Biochemist: The target is the 16S rRNA (guanine(966)-N(2))-methyltransferase RsmD from Caulobacteraceae.

Target sequence: MLRIVSGDFRGKALITPAGDHTRPTSDRARQAIFNILEHAPWSDGVRDRRVIDLFAGSGALGFEALSRGAAFCLFVETDEAARGAIRDNVDNLGGLFGKTRVHRRSATDLGVRPGADGPAFDLAFLDPPYGKGLGEQALEKLAAGGWLADGAIVVFERGSSEPPFEAPGYEMLDARDYGAARVHFLRASPGPG

Starting minibinder: DEEEAMELIAETEEEMKDPDNKKIVIELYKKAARLVEDSKSSELFKKKNKLDPLIVKYLEENQ

Computed backbone of the complex, before any changes:
Amino acid sequence: MLRIVSGDFRGKALITPAGDHTRPTSDRARQAIFNILEHAPWSDGVRDRRVIDLFAGSGALGFEALSRGAAFCLFVETDEAARGAIRDNVDNLGGLFGKTRVHRRSATDLGVRPGADGPAFDLAFLDPPYGKGLGEQALEKLAAGGWLADGAIVVFERGSSEPPFEAPGYEMLDARDYGAARVHFLRASPGPG
Amino acid sequence: DEEEAMELIAETEEEMKDPDNKKIVIELYKKAARLVEDSKSSELFKKKNKLDPLIVKYLEENQ
């Protein structure tokens, strides 16, 4: 059972997409990720952040951030069952209307941030399928499309056996292992101006 | 349909003038949100970006 670890929705179960399309992120791994975000000297925490959750799945990372006081979360997900689960979770948790949005888009084909639209995002979660290079592509599209505020924090999960990656435009802040996963914490570099 | 989404946003704003309209406001908001989910229209996103903080305030004030 997938559950929110802390914050306003602590202990509440999250609906997952039908058909078991998920690799469950452990409650322990989510707790560790958010503990780092809340306490690391390079992080301003989660409260009041604008979050983008790429490869969102059921939205576990985005909903955890919302539970801990994030101001807004955009969920990006191509799968209809996953988007349905996200909508149901928004309904069931309560108090999230106006604080979430779902985009039916590929994380590797984001385009330009629409709508001249409101502030860019200052916290991003990337949890792509392992070993397919999709996370690296999404990092590029986030930067190219203007999705990230200067200094935004990116939490990028990869399989622990994947080869090193390059992330032009990002500073590597930390990396931690959790079983078969390696989680990288990156900062989007500000432009020269 | 972008025009339909724009109309739903306008209706949501109109219904929010009455603090007792919470149920219809939520219904209209959810319909608009579903149309925005599939859209790439900059104009629609601008309208929705203005609506979202208003809906938060409305629902908090009228619990």
């Amino acid at each position: 059972m997938l559950r929110i670890v802390s914050g306003d929705f602590r202990g509440k179960a999250l609906i997952t997409p039908a058909g078991d399309h998920t690799r469950p992120t452990s409650d322990r791994a989510r707790q560790a990720i958010f503990n780092i975000l809340e306490h690391a000297p390079w992080s301003d925490g989660v409260r009041d952040r604008r979050v983008i959750d790429l490869f969102a799945g059921s939205g576990a990372l985005g909903f955890e951030a919302l539970s801990r006081g994030a101001a807004f979360c955009l969920f990006v997900e191509t799968d209809e069952a996953a988007r349905g689960a996200i909508r149901d979770n928004v309904d069931n948790l309560g108090g999230l209307f106006g604080k979430t949005r779902v985009h039916r888009r590929s994380a590797t084909d984001l385009g330009v941030r629409p709508g001249a639209d409101g502030p860019a995002f200052d916290l991003a979660f990337l949890d792509p399928p392992y070993g397919k290079g999709l996370g690296e592509q999404a990092l590029e599209k986030l930067a190219a499309g203007g999705w990230l505020a200067d200094g935004a924090i990116v939490v990028f999960e990869r399989g622990s056996s994947e080869p090193p990656f390059e992330a032009p435009g990002y500073e590597m802040l930390d990396a931690r292992d959790y079983g078969a996963a390696r989680v990288h914490f990156l900062r989007a570099s500000p432009g020269p101006g | 349909d972008e025009e339909e989404a724009m109309e739903l946003i306008a209706e949501t704003e109109e219904e929010m003038k009455d603090p007792d309209n919470k149920k219809i406001v939520i219904e209209l908001y959810k319909k608009a949100a579903r149309l925005v989910e599939d859209s790439k229209s900059s104009e629609l996103f601008k309208k929705k970006n203005k609506l979202d903080p208003l809906i938060v305030k409305y629902l908090e004030e009228n619990q």

Structural biologist: Every structure and binding outcome here is predicted, not measured.

Biochemist: What does I26Y/D52L do to the starting binder?

Structural biologist: I26, in helix 2, rests against target F97. D52, in helix 3, touches target G98 and forms a salt bridge with R101. The mutant is expected to be a far weaker binder, with no reliable placement. Losing the charge pair or enlarging residue 26 could be responsible.

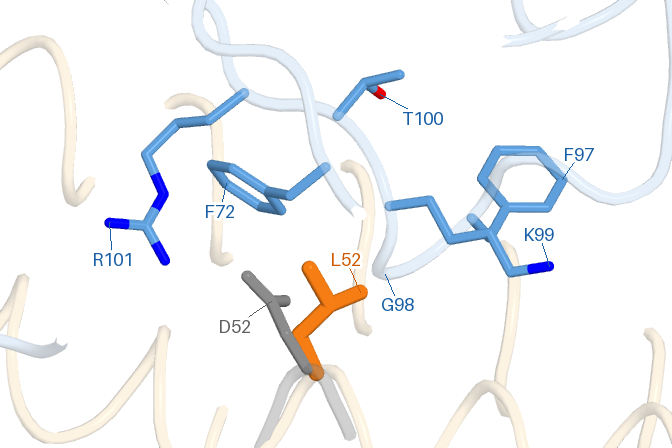
D52L near target G98 and R101, with the old side chain gray, the new one orange and target residues blue. In every panel, a dashed line is a polar contact in that particular model; the text goes by what most predictions agree on, which may be fewer bonds.

Biochemist: And N49D?

Structural biologist: N49, in helix 3, hydrogen-bonds to target R101. The substitution is predicted to strengthen binding and joins the baseline. Aspartate makes a salt bridge with R101, probably helping by adding charge without bulk. Binder R34 also gains a bridge to target E80.

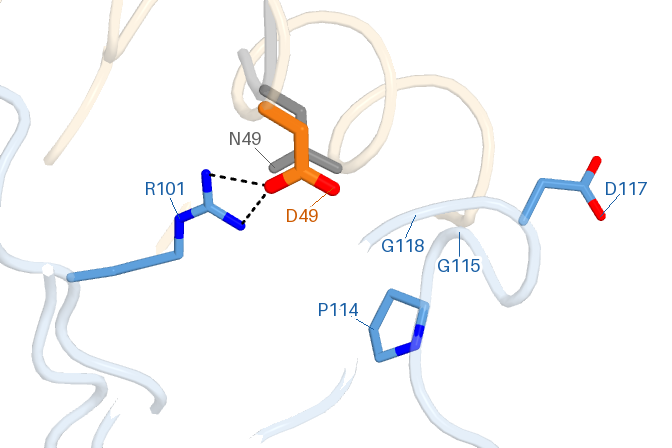
N49D near target R101 and P114.

Biochemist: What about F45Y/V56I?

Structural biologist: Both sit in helix 3, F45 against target H103 and P114, V56 against target G98 and K99. The pair is predicted to be very damaging, leaving the complex uncertain. The extra hydroxyl or methyl may crowd a close fit.

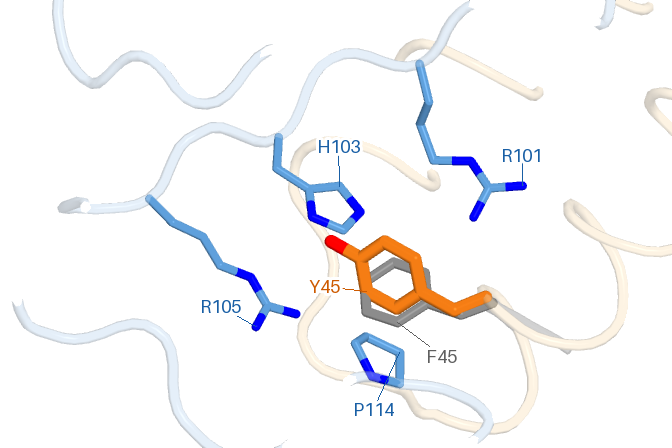
F45Y beside target H103 and P114.

Biochemist: How does E37M/K46Y fare?

Structural biologist: E37, in helix 2, bridges to target R83 and R87, touches V102 and shares a backbone hydrogen bond with R104, though it lies near the target's acidic E80. K46, in helix 3, touches target G115. The mutant is far inferior by the score and has no dependable pose. Methionine cannot keep the salt bridges, a plausible cause, but the tyrosine may contribute.

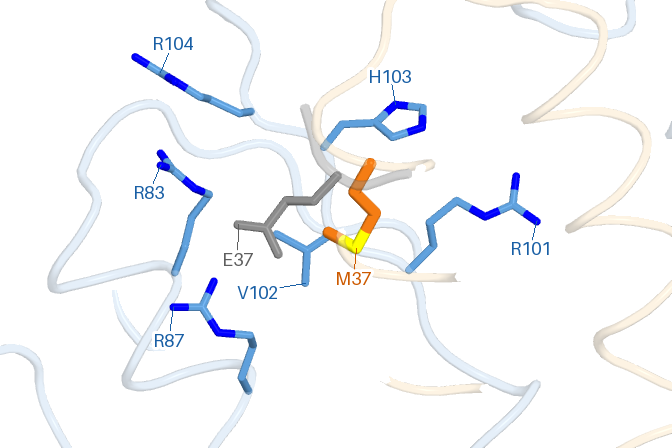
E37M among target R83, R87 and V102.

Biochemist: What happens with D52N alone?

Structural biologist: D52 still meets target G98 and pairs with R101. The amide is predicted to weaken binding greatly, and its contacts cannot be assigned. Since the size hardly changes, I infer that the negative charge matters.

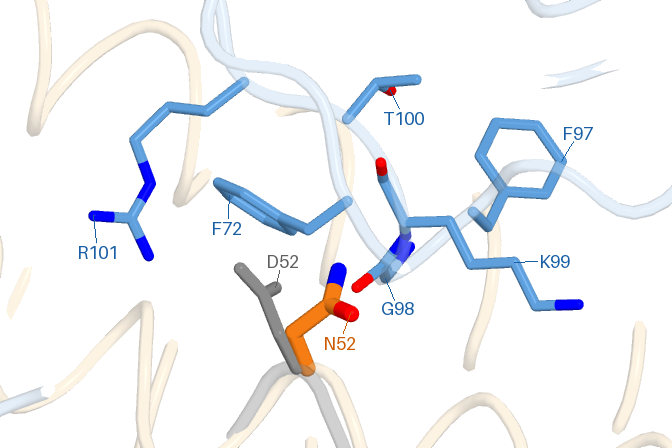
D52N beside target G98 and R101.

Biochemist: And E37D?

Structural biologist: This shortens the acid that reaches target R83 and R87. It is predicted to be severely damaging, with no convincing complex. Charge alone seems insufficient, so glutamate's reach probably counts.

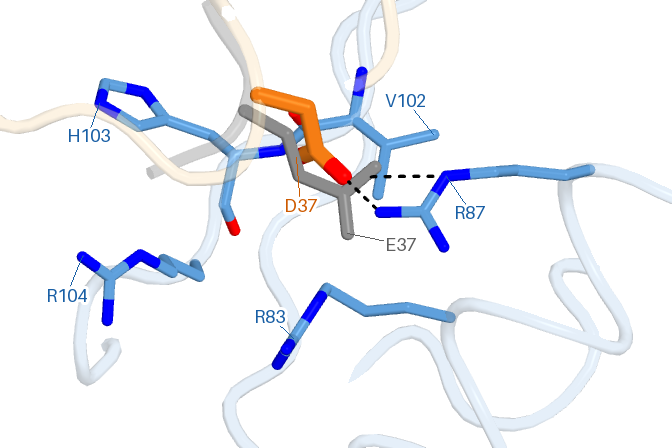
E37D near target R83, R87 and R104.

Biochemist: What about I26M/E60R?

Structural biologist: I26 lies on target F97, while E60, in helix 3, only grazes target K99. This is expected to be a much weaker binder, and its position is unresolved. Flexible methionine may fit the ring less well, or arginine may be repelled by K99.

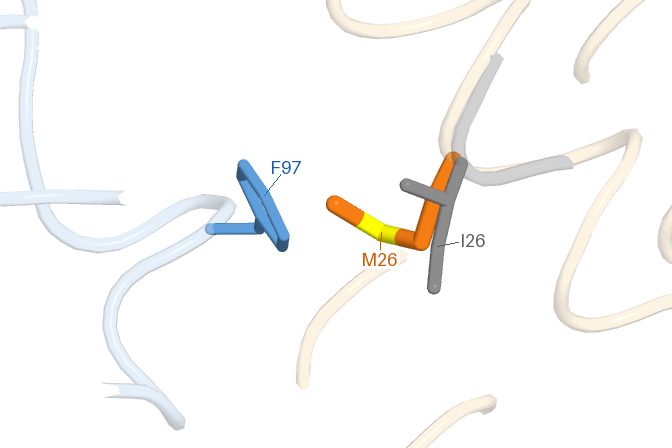
I26M beside target F97.

Biochemist: Suppose the acids trade places, in E37D/D52E?

Structural biologist: E37 pairs with target R83 and R87, and D52 with target R101. By the score, the swap is far inferior, and it yields no trustworthy contacts. E37D is already very damaging alone, so this says little about glutamate at 52.

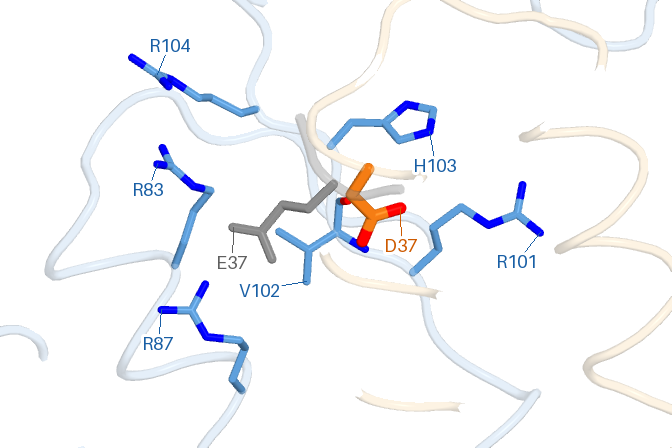
E37D with target R83, R87 and R101.

Biochemist: And D49N/E60K?

Structural biologist: D49 bridges to target R101, and E60 brushes target K99. Together the substitutions are predicted to weaken binding sharply, without a clear pose. Undoing the favorable charge at 49 probably contributes, and placing lysine near K99 may add repulsion.

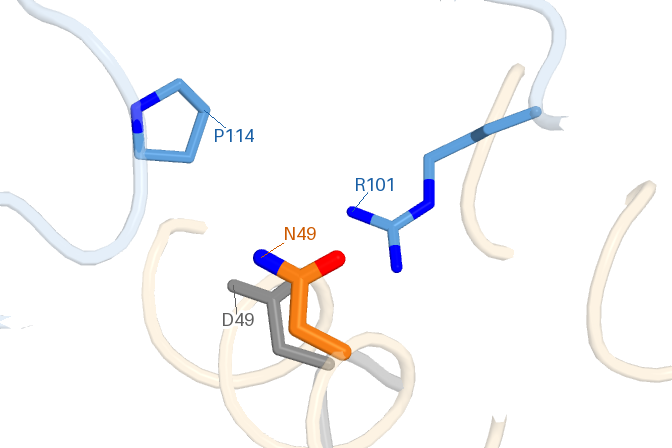
D49N beside target R101 and P114.

Biochemist: What does K30R do?

Structural biologist: K30, in helix 2, pairs with target D91 and lies against F97. Arginine is predicted to be highly damaging, with no credible docking. The charge is retained, so perhaps the broader guanidinium group fits this spot poorly.

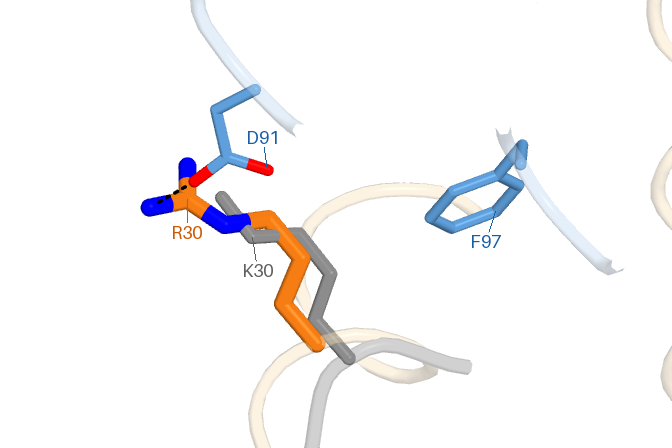
K30R near target D91 and F97.

Biochemist: How about D49V?

Structural biologist: D49 is a charge partner of target R101. With valine there, the mutant is expected to be a far weaker binder and cannot be placed confidently. Valine offers neither aspartate's salt bridge nor asparagine's hydrogen bond, which may explain the loss.

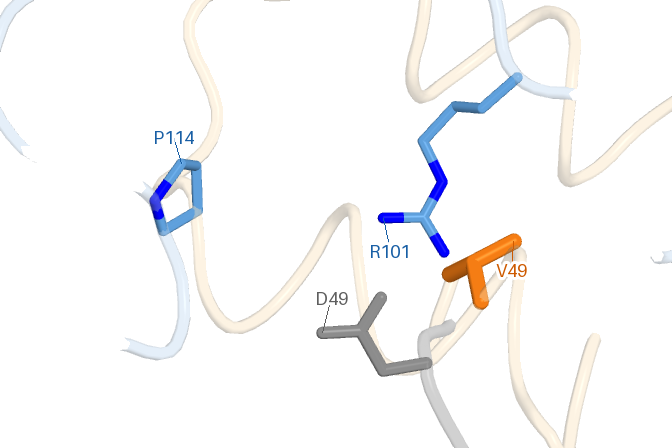
D49V near target R101 and P114.

Biochemist: And I55L?

Structural biologist: I55, in helix 3, makes only glancing contact with target F97 and G98. Leucine is far inferior by the score, leaving the binding mode uncertain. Those light contacts don't explain so large an effect.

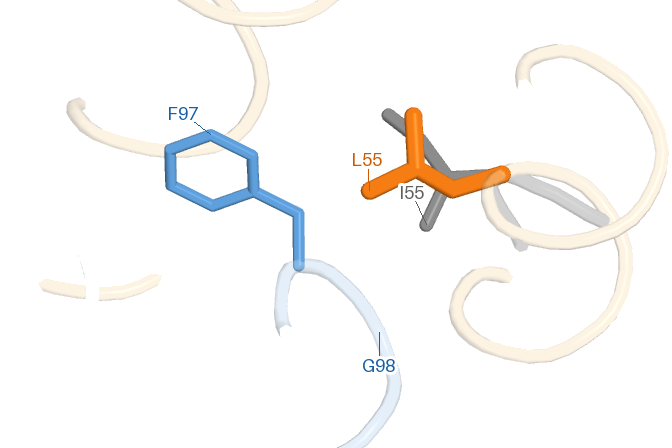
I55L beside target F97 and G98.

Biochemist: What happens with K40D/K46R?

Structural biologist: K40, in the loop between helices 2 and 3, just reaches target R105, and K46 touches target G115. The pair is predicted to be advantageous and enters the baseline. D40 now bridges to target R105 and R46 to target D117, although binder R34 loses its bridge to target E80. Both new residues complement nearby charges, so either or both could bring the gain.

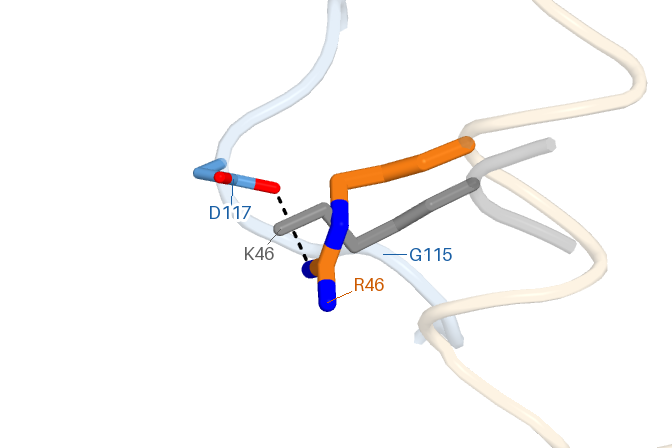
K46R near target G115 and D117.

Biochemist: And F45W/D52N on that baseline?

Structural biologist: F45 sits against target R101, H103 and P114, while D52 touches target G98 and pairs with R101. The combination is predicted to weaken binding greatly, and no reliable interface emerges. D52N was very damaging earlier, so this mutant cannot reveal tryptophan's own effect.

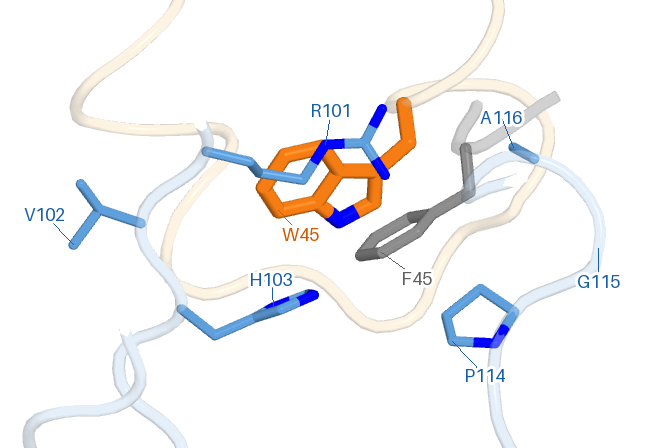
F45W among target R101, H103 and P114.

Biochemist: What about Y29N/L59D?

Structural biologist: Y29, in helix 2, and L59, in helix 3, both contact target F97, and Y29 hydrogen-bonds to the backbone of target G98. The substitutions are predicted to be tolerated, with about the same result, so the baseline keeps Y29 and L59. Both new residues still touch F97, but the hydrogen bond disappears, as do the contacts of binder K30 with target F97 and binder K48 with target R101. Binder V25 and I55 settle against target F97 and G98 respectively, which may compensate.

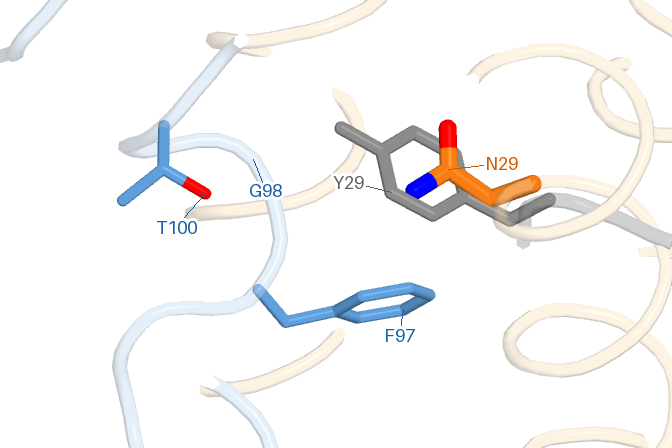
Y29N beside target F97 and G98.

Biochemist: And F45W by itself?

Structural biologist: It replaces the phenyl ring lying against target R101, H103 and P114. This is expected to be a much weaker binder, with no well-defined pose. The site may lack room for a larger ring, which also fits the mutant containing F45Y.

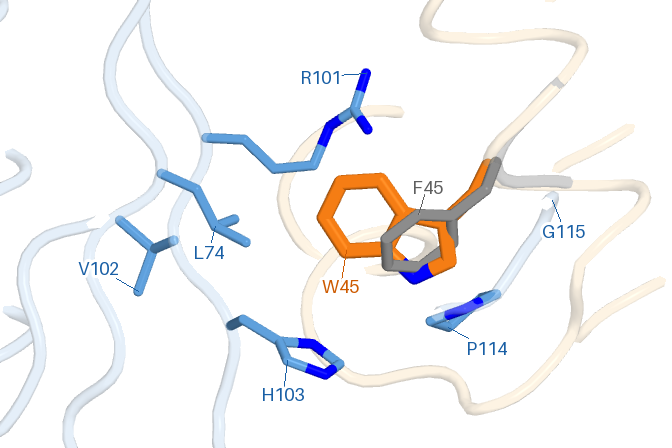
F45W near target H103, P114 and G115.

Biochemist: What does K48M do?

Structural biologist: K48, in helix 3, lies against target R101, putting positive charges close together. The mutant is superior by the score and becomes the baseline. Methionine only skims R101, so relief of repulsion is a likelier reason than added packing.

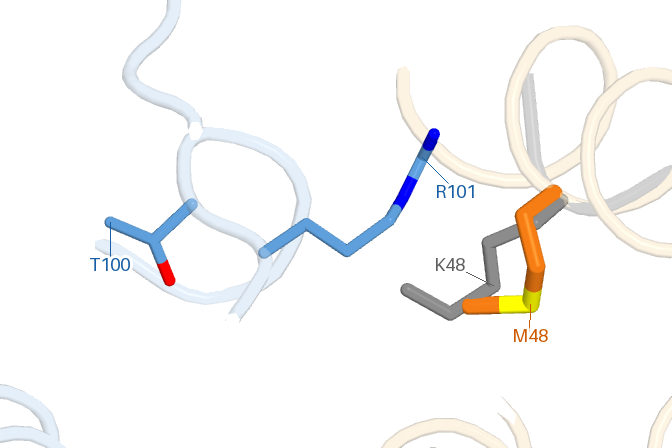
K48M beside target T100 and R101.

Biochemist: Which design ranks highest overall?

Structural biologist: The one carrying K40D/K46R/K48M/N49D. It is expected to be a far stronger binder than the start, and its interface is modelled with confidence.

Its sequence: DEEEAMELIAETEEEMKDPDNKKIVIELYKKAARLVEDSDSSELFRKMDKLDPLIVKYLEENQ

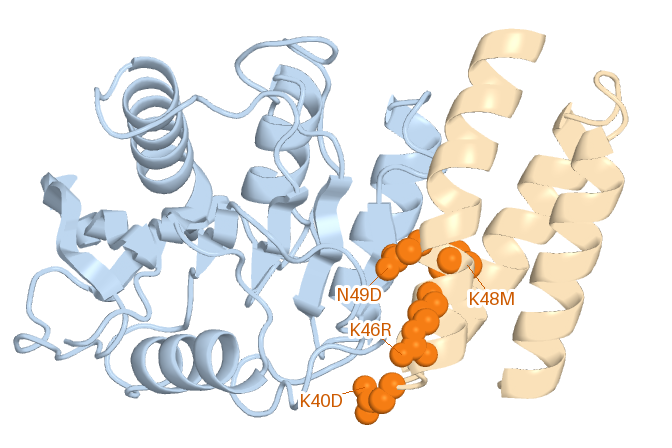
The final complex, with the target pale blue, the binder pale orange and side chains that differ from the start as orange spheres.

Biochemist: So what does this target want from a binder?

Structural biologist: The predictions favor acids facing its arginines: binder E37 at target R83 and R87, and binder D49 and D52 at target R101, with neutral methionine nearby at 48. Binder D40 and R46, facing target R105 and D117, are favored as a pair. Binder D38 bridges to target R104, and binder S42 hydrogen-bonds to the backbone of target G115, though no mutant tests either.

They also favor close packing: phenylalanine at 45 against target H103 and P114, and binder I26, I55 and V56 along target F97 to K99, with lysine at 30 reaching target D91. The evidence for 26 and 56 comes only from paired substitutions, while 29 and 59 appear more forgiving.

The predictions argue against neutralizing 49 or 52, shortening 37, enlarging 45 or keeping a positive charge beside target R101. Even conservative substitutions such as K30R and I55L can be costly, so the favored binder matches side-chain shape as well as charge.